Binder mutations against an actinomycete single-stranded DNA-binding protein

The target is single-stranded DNA-binding protein from Actinomycetes: MSLPVISGVARLTDDPELRYAASGTAVCKLRLAFNSRKKNDSTGQWEDGDTFFVDGTVFNQEAEHAAESLQRGLEVVVTGRLKTRRYETKEGEKRSVVELMVDGIGPALKFATATVNKMQRSGGSTGTRPAPAADDPWATAPPAGRNSRDDIPPF

The starting design is a 64-residue minibinder: HYSRRERRRMRRELREERADNVAALAQLRRRLAAAGGDDPDINEQISAYQVLIMANDEKIAALQ

Folding the sequences together gives this model.
Amino acid sequence: MSLPVISGVARLTDDPELRYAASGTAVCKLRLAFNSRKKNDSTGQWEDGDTFFVDGTVFNQEAEHAAESLQRGLEVVVTGRLKTRRYETKEGEKRSVVELMVDGIGPALKFATATVNKMQRSGGSTGTRPAPAADDPWATAPPAGRNSRDDIPPF
Amino acid sequence: HYSRRERRRMRRELREERADNVAALAQLRRRLAAAGGDDPDINEQISAYQVLIMANDEKIAALQ
């Protein structure tokens, strides 16, 4: 069993908040609102329905890209997994918060256009002989014209 | 802007949240050690809690 997956269009209610953990890992916090619409049977007009607010978290290079690319008010297409973060207050009360672990995000293009800059593998540290950290090496950078066969994909 | 009483309450709440986040981080570090020191999922959670603590500190400072 895996955590529930959600996907949809949300609006950023605030600018992305990018910070770096002690390890150097980039972490971007997003405040997201998913809104529904419903038809008012009395007027025949569409009106706002329910809203689902959730904080999303993006890690690593995607966090930096999100912070650079997105801003408050922008609609985004997002997919991810819902997770409960639990903690205990000092009075012993257990609290829980639902959060979204973001697996993918990009601008929604229904009412906007976007310019996309494809990042090269050398956009961070260059090809010096690094001893890779214990991080997931498969997710450390987008391919810079490489894959398991080192072919350059079309842009 | 907020009154002195409101700012004091807000700071107290943020400090409580911060303490909870620090405890959660400590627990994750113990889990990481038990897993042999290298678990990408635990490392992601550690990073997320470190960032939450940084945000707590920034917000507390803004309410001085």

All structures and effects on binding here are computed estimates, and none has been tested by experiment.

Design 1 makes the mutation E44N in helix 2 of the starting binder, our first reference, whose placement on the target is too uncertain to assign contacts. What does E44N do to predicted affinity?

Result: It reduces it. The variant cannot be placed reliably either, so contacts do not explain why the shorter, neutral side chain fares worse.

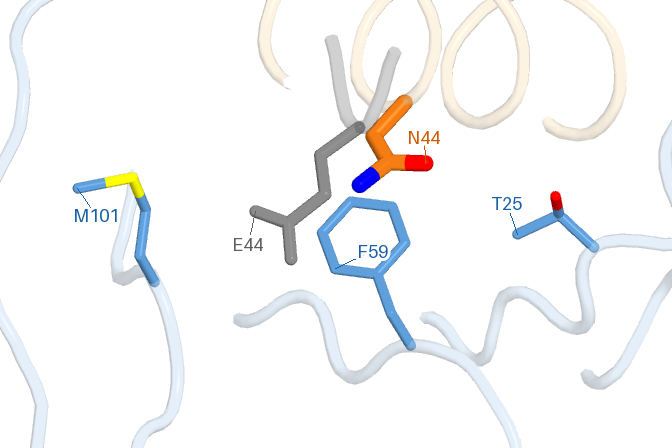
E44N near target T25, F59 and M101, with the old side chain gray, the new one orange and target residues blue. Only one of the repeated predictions is pictured each time, with dashes for its possible hydrogen bonds; the discussion ignores those that don't recur across predictions.

Design 2 changes a proline and a serine in helix 2, neither with assignable contacts. Does P40I/S47Q bring about stronger binding than that of the reference?

Result: No, predicted binding weakens, and the start remains the reference. Replacing proline often helps a helix, but the complex is still uncertain, and the effects of the two mutations cannot be separated.

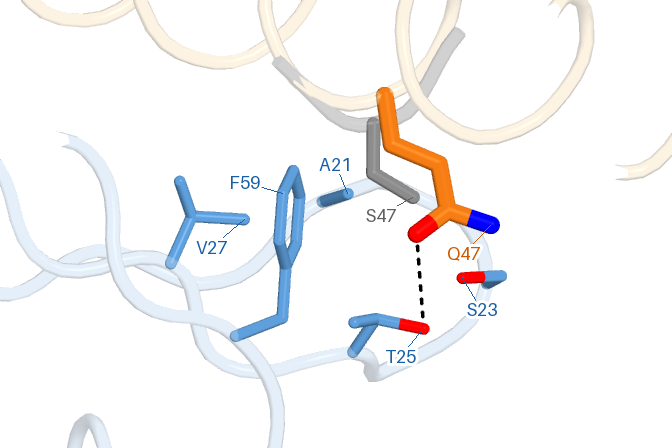
S47Q with target A21, S23, T25, V27 and F59.

Design 3 enlarges A24 in binder helix 1, whose contacts are likewise unknown. Is it true that A24I would leave binding unaffected?

Result: No, binding is predicted to rise, and this becomes the reference. The binder now takes a well-defined position, with I24 against target R85 and Y87. Isoleucine probably supplies enough nonpolar surface to cover the arginine's hydrocarbon stem and the tyrosine ring, which a lone methyl group would struggle to do.

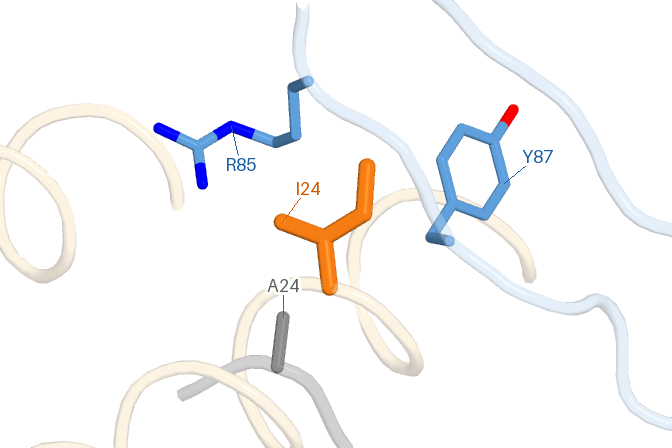
A24I beside target R85 and Y87.

Design 4 alters both helices. Binder L28 only grazes target R85, while binder A48 rests against target F59. Would the binder bind better or worse after L28V/A48S?

Result: Far worse, by prediction, and the complex loses its defined arrangement. Serine may put a poorly satisfied hydroxyl beside the phenyl ring, and valine is less comfortable in a helix than leucine. Either or both could be responsible.

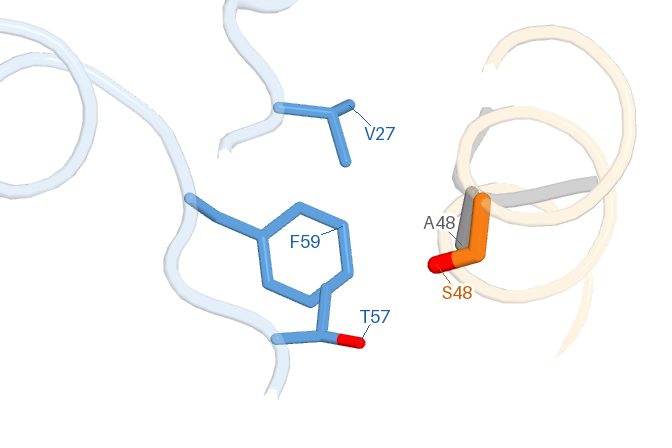
A48S with target V27, T57 and F59.

Design 5 shortens Q50 in helix 2, which forms a hydrogen bond to the backbone of A22 in a target loop. What does Q50N do to affinity?

Result: It sharply reduces predicted affinity, leaving no trustworthy placement. Asparagine keeps the amide but is one methylene shorter. A backbone partner has little freedom to move toward it, so lost reach is a likely cause.

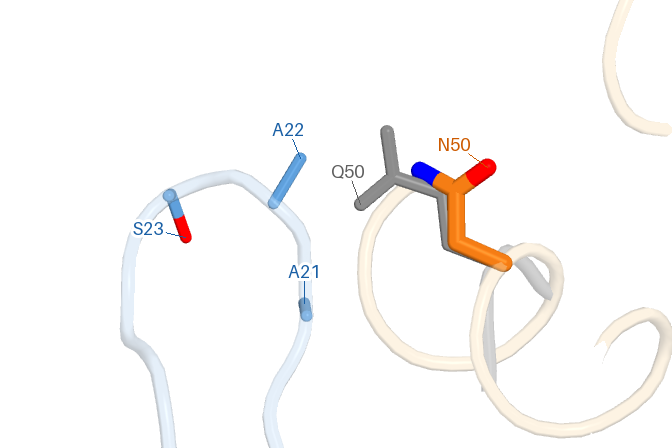
Q50N, laid onto the earlier design's pose, with target A21, A22 and S23.

Design 6 changes only binder A48, the small residue against target F59. Does A48M give stronger binding than the reference?

Result: No, modeled binding weakens. M48 touches target T57, F59 and E99, and binder V51 gains contact with target Y20, but binder Y49 loses its hydrogen bond to target R85. The added bulk may shift the helix enough to cost more than the new packing returns.

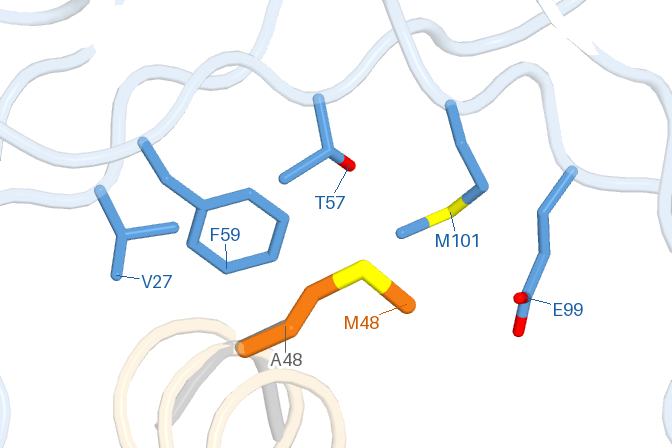
A48M among target V27, T57, F59, E99 and M101.

Design 7 replaces two polar residues in helix 2. Q45 hydrogen-bonds to target K83 and R85, and E58 forms a salt bridge with target R19. Is it true that Q45M/E58K would leave binding unchanged?

Result: No, predicted binding drops steeply, and the binder's position becomes uncertain. Methionine cannot reproduce the amide's hydrogen bonds, and lysine would bring a positive charge toward arginine. Both are plausible penalties, though their shares are unknown.

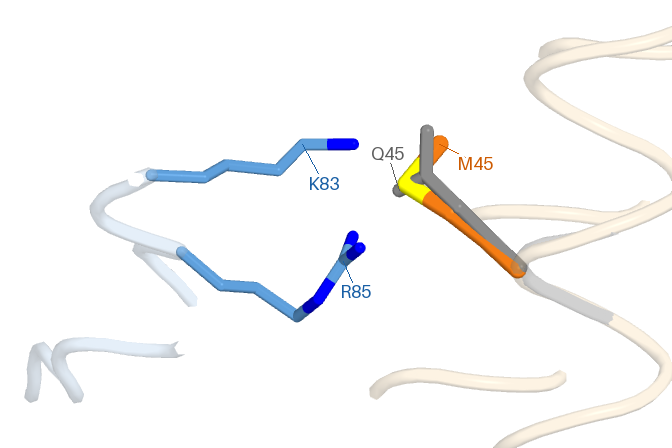
Q45M, laid onto the earlier design's pose, with target K83 and R85.

Design 8 enlarges A55 in helix 2, which lies against target R19. Would binding be better or worse after A55L?

Result: Far better, according to the prediction, and A24I/A55L becomes the reference. L55 reaches target E17, R19 and K29. Elsewhere, binder Q27 gains a hydrogen bond to the backbone of target R86, while binder Y49 loses its bond to target R85. Leucine's partners are charged at their tips, but their hydrocarbon stems probably make a good nonpolar seat.

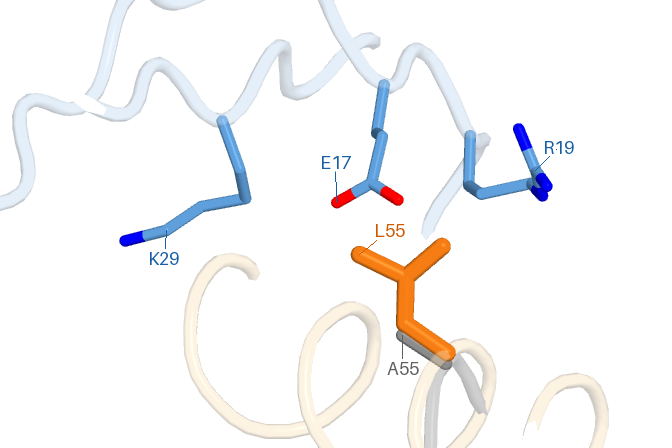
A55L with target E17, R19 and K29.

Design 9 puts an acid in place of M54 in helix 2, which only brushes target R19, Y20 and A21. What does M54D do to affinity?

Result: It greatly reduces computed affinity, and no dependable complex emerges. Such light contacts do not explain so large a loss. Aspartate's poor helix-forming tendency, or the cost of shielding its charge from water, may contribute.

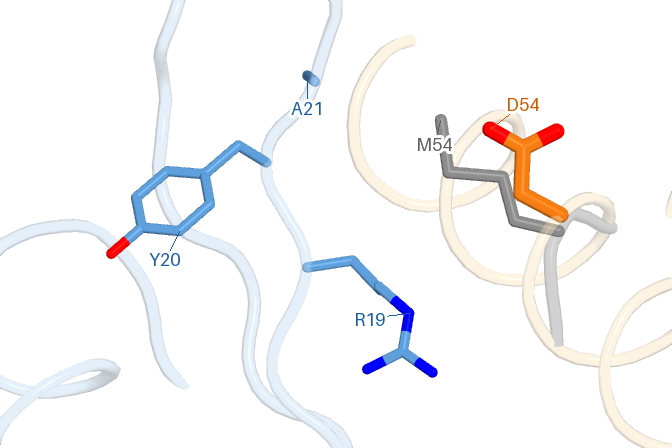
M54D near target R19, Y20 and A21.

Design 10 removes the charge of binder E58, the salt-bridge partner of target R19. Does E58M bring about stronger binding than that of the reference?

Result: No, binding is expected to weaken. M58 still lies against the arginine, but the salt bridge is gone. At this position, nonpolar contact appears to be worth less than charge pairing.

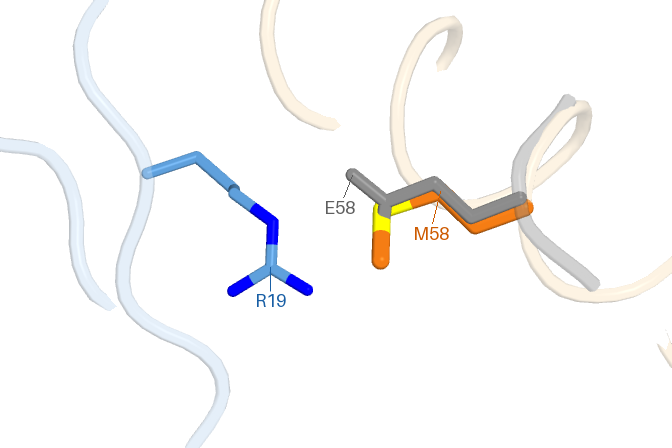
E58M beside target R19.

Design 11 changes Q27 in helix 1, which hydrogen-bonds to the backbone of target R86 and leans on target Y87. Is it true that Q27Y would leave binding unaffected?

Result: No, predicted binding drops. Y27 finds no lasting contact, and binder D20 loses its hydrogen bond to target Y87. The rigid ring probably cannot put a polar group where the flexible glutamine does, and it seems to disturb nearby interactions too.

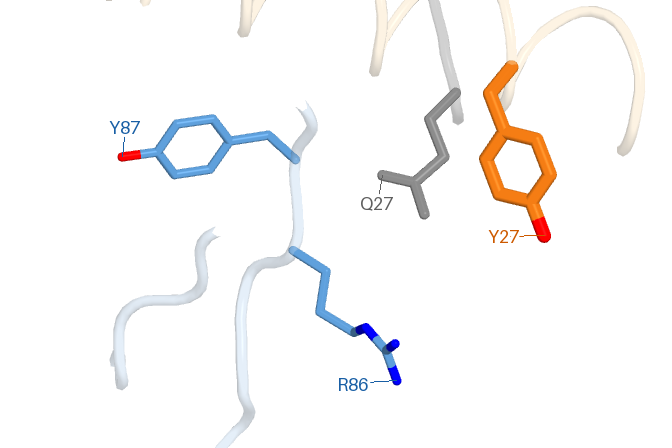
Q27Y with target R86 and Y87.

Design 12 replaces D20 in helix 1, which sits against target Y87, hydrogen-bonds to it and forms a salt bridge with target R95. Would the binder bind better or worse after D20L?

Result: Much worse, as modeled. L20 keeps contact with the tyrosine but makes neither polar interaction. This suggests that the carboxylate is what makes the position valuable.

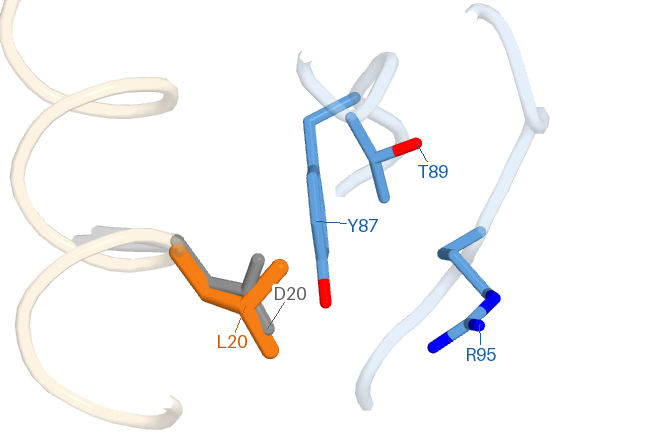
D20L with target Y87, T89 and R95.

Design 13 changes two helix 2 residues. E44 rests on target F59, and K59 forms a salt bridge with target E17. What does E44M/K59H do to affinity?

Result: It leaves predicted affinity about the same, so design 8 stays the reference. M44 keeps the phenylalanine contact, and H59 hydrogen-bonds to target E17. Binder E17 gains a salt bridge to target K29, binder L28 settles against target R85, and binder S47 hydrogen-bonds to target S23, all without net benefit. Both replacements may be adequate, or their effects may cancel.

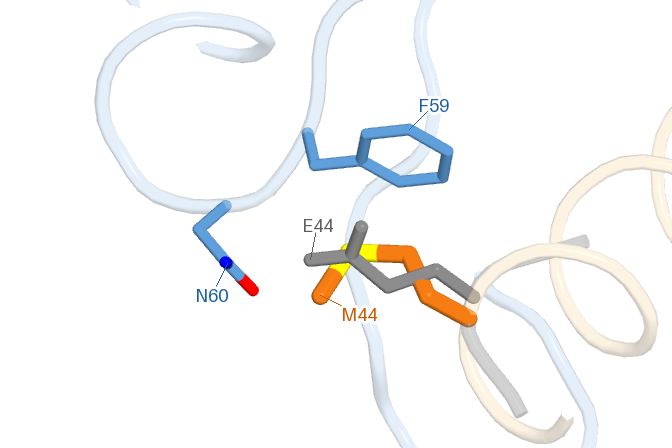
E44M near target F59 and N60.

Design 14 enlarges a residue on each helix. Binder A23 has only glancing contact with target E88, and binder L52 lies against target K29. Does A23L/L52F give stronger binding than the reference?

Result: Yes, stronger binding is predicted, and both mutations join the reference. L23 meets target T89 and K90, F52 stays against target K29, and binder Q50 gains contact with target A21. The ring may cover the lysine's stem more fully, and L23 extends the interface, but this comparison alone cannot assign the credit.

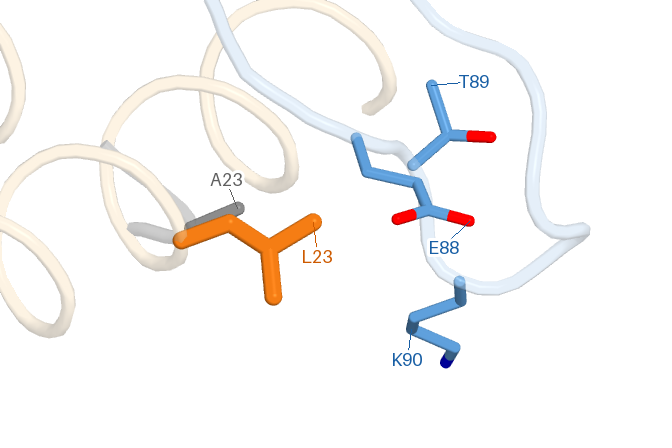
A23L with target E88, T89 and K90.

Design 15 puts an acid in place of L28 in helix 1, which now rests against target R85. Is it true that L28D would leave binding unaffected?

Result: Yes, predicted binding is essentially unaffected, and the reference keeps L28. D28 forms a salt bridge with the same arginine, and binder V51 gains contact with target Y20. Arginine offers both a nonpolar stem and a charged tip, and engaging either seems to serve here.

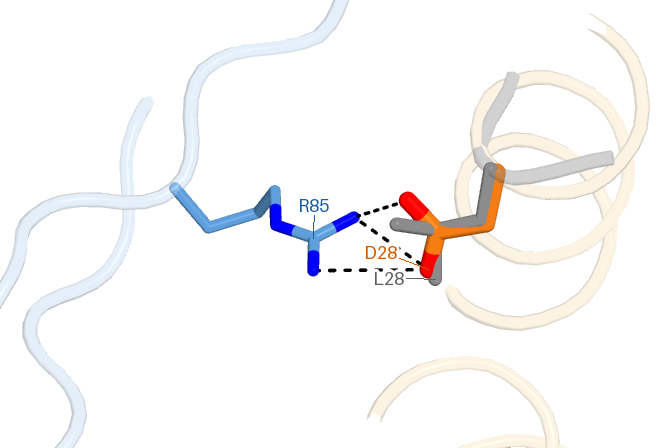
L28D beside target R85.

Design 16 introduces a positive charge at binder L23, which touches target T89 and K90. Would binding be better or worse after L23R?

Result: Neither, it is expected to be similar, and the reference stands. R23 retains only the threonine contact. Binder D20 loses its salt bridge to target R95, and binder Q45 its hydrogen bond to target K83. Those two links may therefore be dispensable, which hints that the hydrogen bond to target Y87 is an important part of what D20L removes.

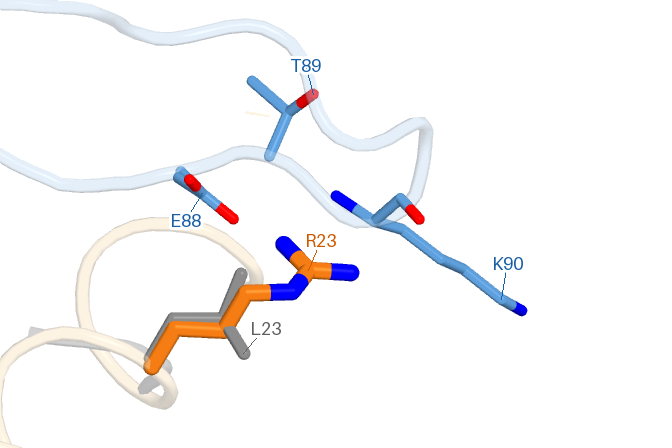
L23R with target E88, T89 and K90.

Design 17 neutralizes the binder's E17, in helix 1, which forms a salt bridge with target K29. What does E17Q do to affinity?

Result: It leaves computed affinity about where it is, and the mutation is not kept. Q17 has no persistent contact with the target. The bridge apparently adds little, perhaps because water satisfies the two charges nearly as well as they satisfy each other.

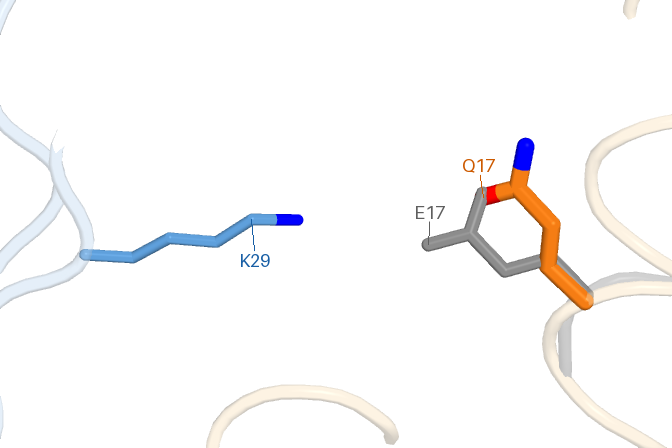
Binder E17Q near target K29.

Design 18 places an acid at binder F52, whose ring lies against target K29. Does F52E bring about stronger binding than that of the reference?

Result: No, predicted binding weakens. E52 both touches the lysine and forms a salt bridge with it, but it also comes close to the negatively charged target D55. That repulsion and the loss of the broad nonpolar ring probably outweigh the new pairing.

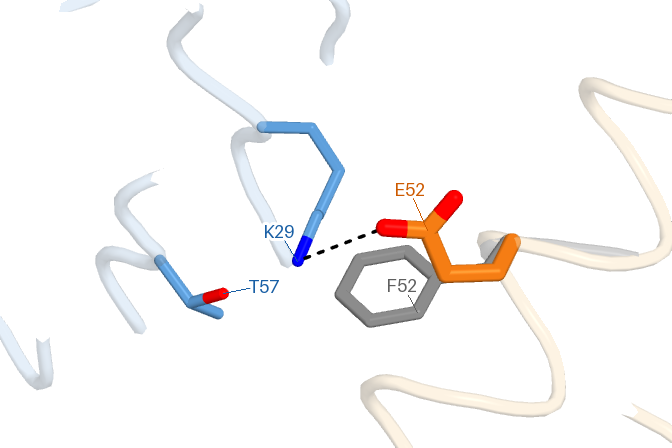
F52E with target K29 and T57.

Design 19 returns binder L23, which contacts target T89 and K90, to alanine while keeping F52. Is it true that L23A would leave binding unaffected?

Result: Yes, modeled binding is essentially unchanged, and the reference stays. A23 merely grazes target E88, so leucine's extra contacts seem to matter little. Because this variant differs from design 8 only by L52F, the phenylalanine is the likely source of the gain in design 14.

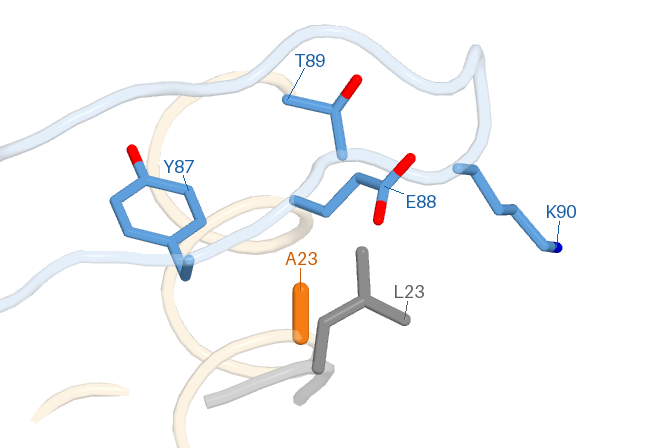
L23A with target Y87, E88, T89 and K90.

The best design overall is design 14, which carries A23L/A24I/L52F/A55L. It has a confidently modeled interface and is predicted to bind far better than the start.

Its sequence is: HYSRRERRRMRRELREERADNVLILAQLRRRLAAAGGDDPDINEQISAYQVFIMLNDEKIAALQ

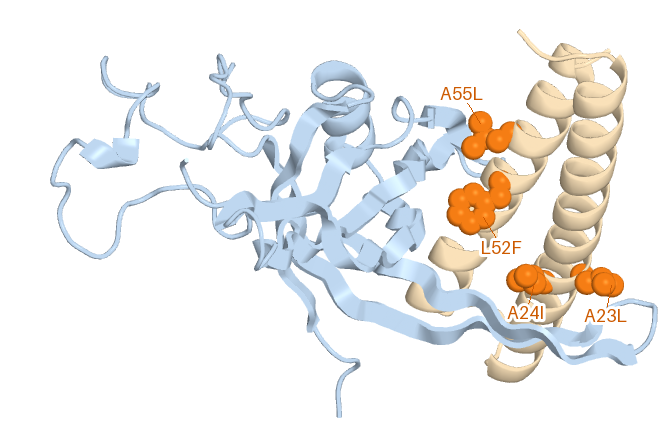
The whole final complex, with the target pale blue, the binder pale orange and side chains that differ from the start as orange spheres.

Against this target, the predictions favor sizable nonpolar side chains laid over strand residues, even charged ones. Binder I24 covers target R85 and Y87, binder F52 covers target K29, and binder L55, the largest single gain, spans target E17, R19 and K29. Extra bulk does not suit every site: binder position 48, against target F59, does better with alanine than with methionine.

Around this packing, the predictions favor polar groups of suitable length and charge. These are binder D20 for target Y87 and R95, binder Q27 and Q50 for the target backbone at R86 and A22, and binder E58 for target R19. Binder Q45, facing target K83 and R85, also looks worth keeping, though it is changed only as part of a pair. There is more freedom at binder position 17 (glutamate or glutamine), 23 (alanine, leucine or arginine) and 28 (leucine or aspartate).

The predictions disfavor shortening binder Q50, making Q27 aromatic, replacing D20 or E58 with a nonpolar residue, and putting an acid at binder position 52 or 54. An added contact or salt bridge is best judged together with what it displaces and which charges lie beside it.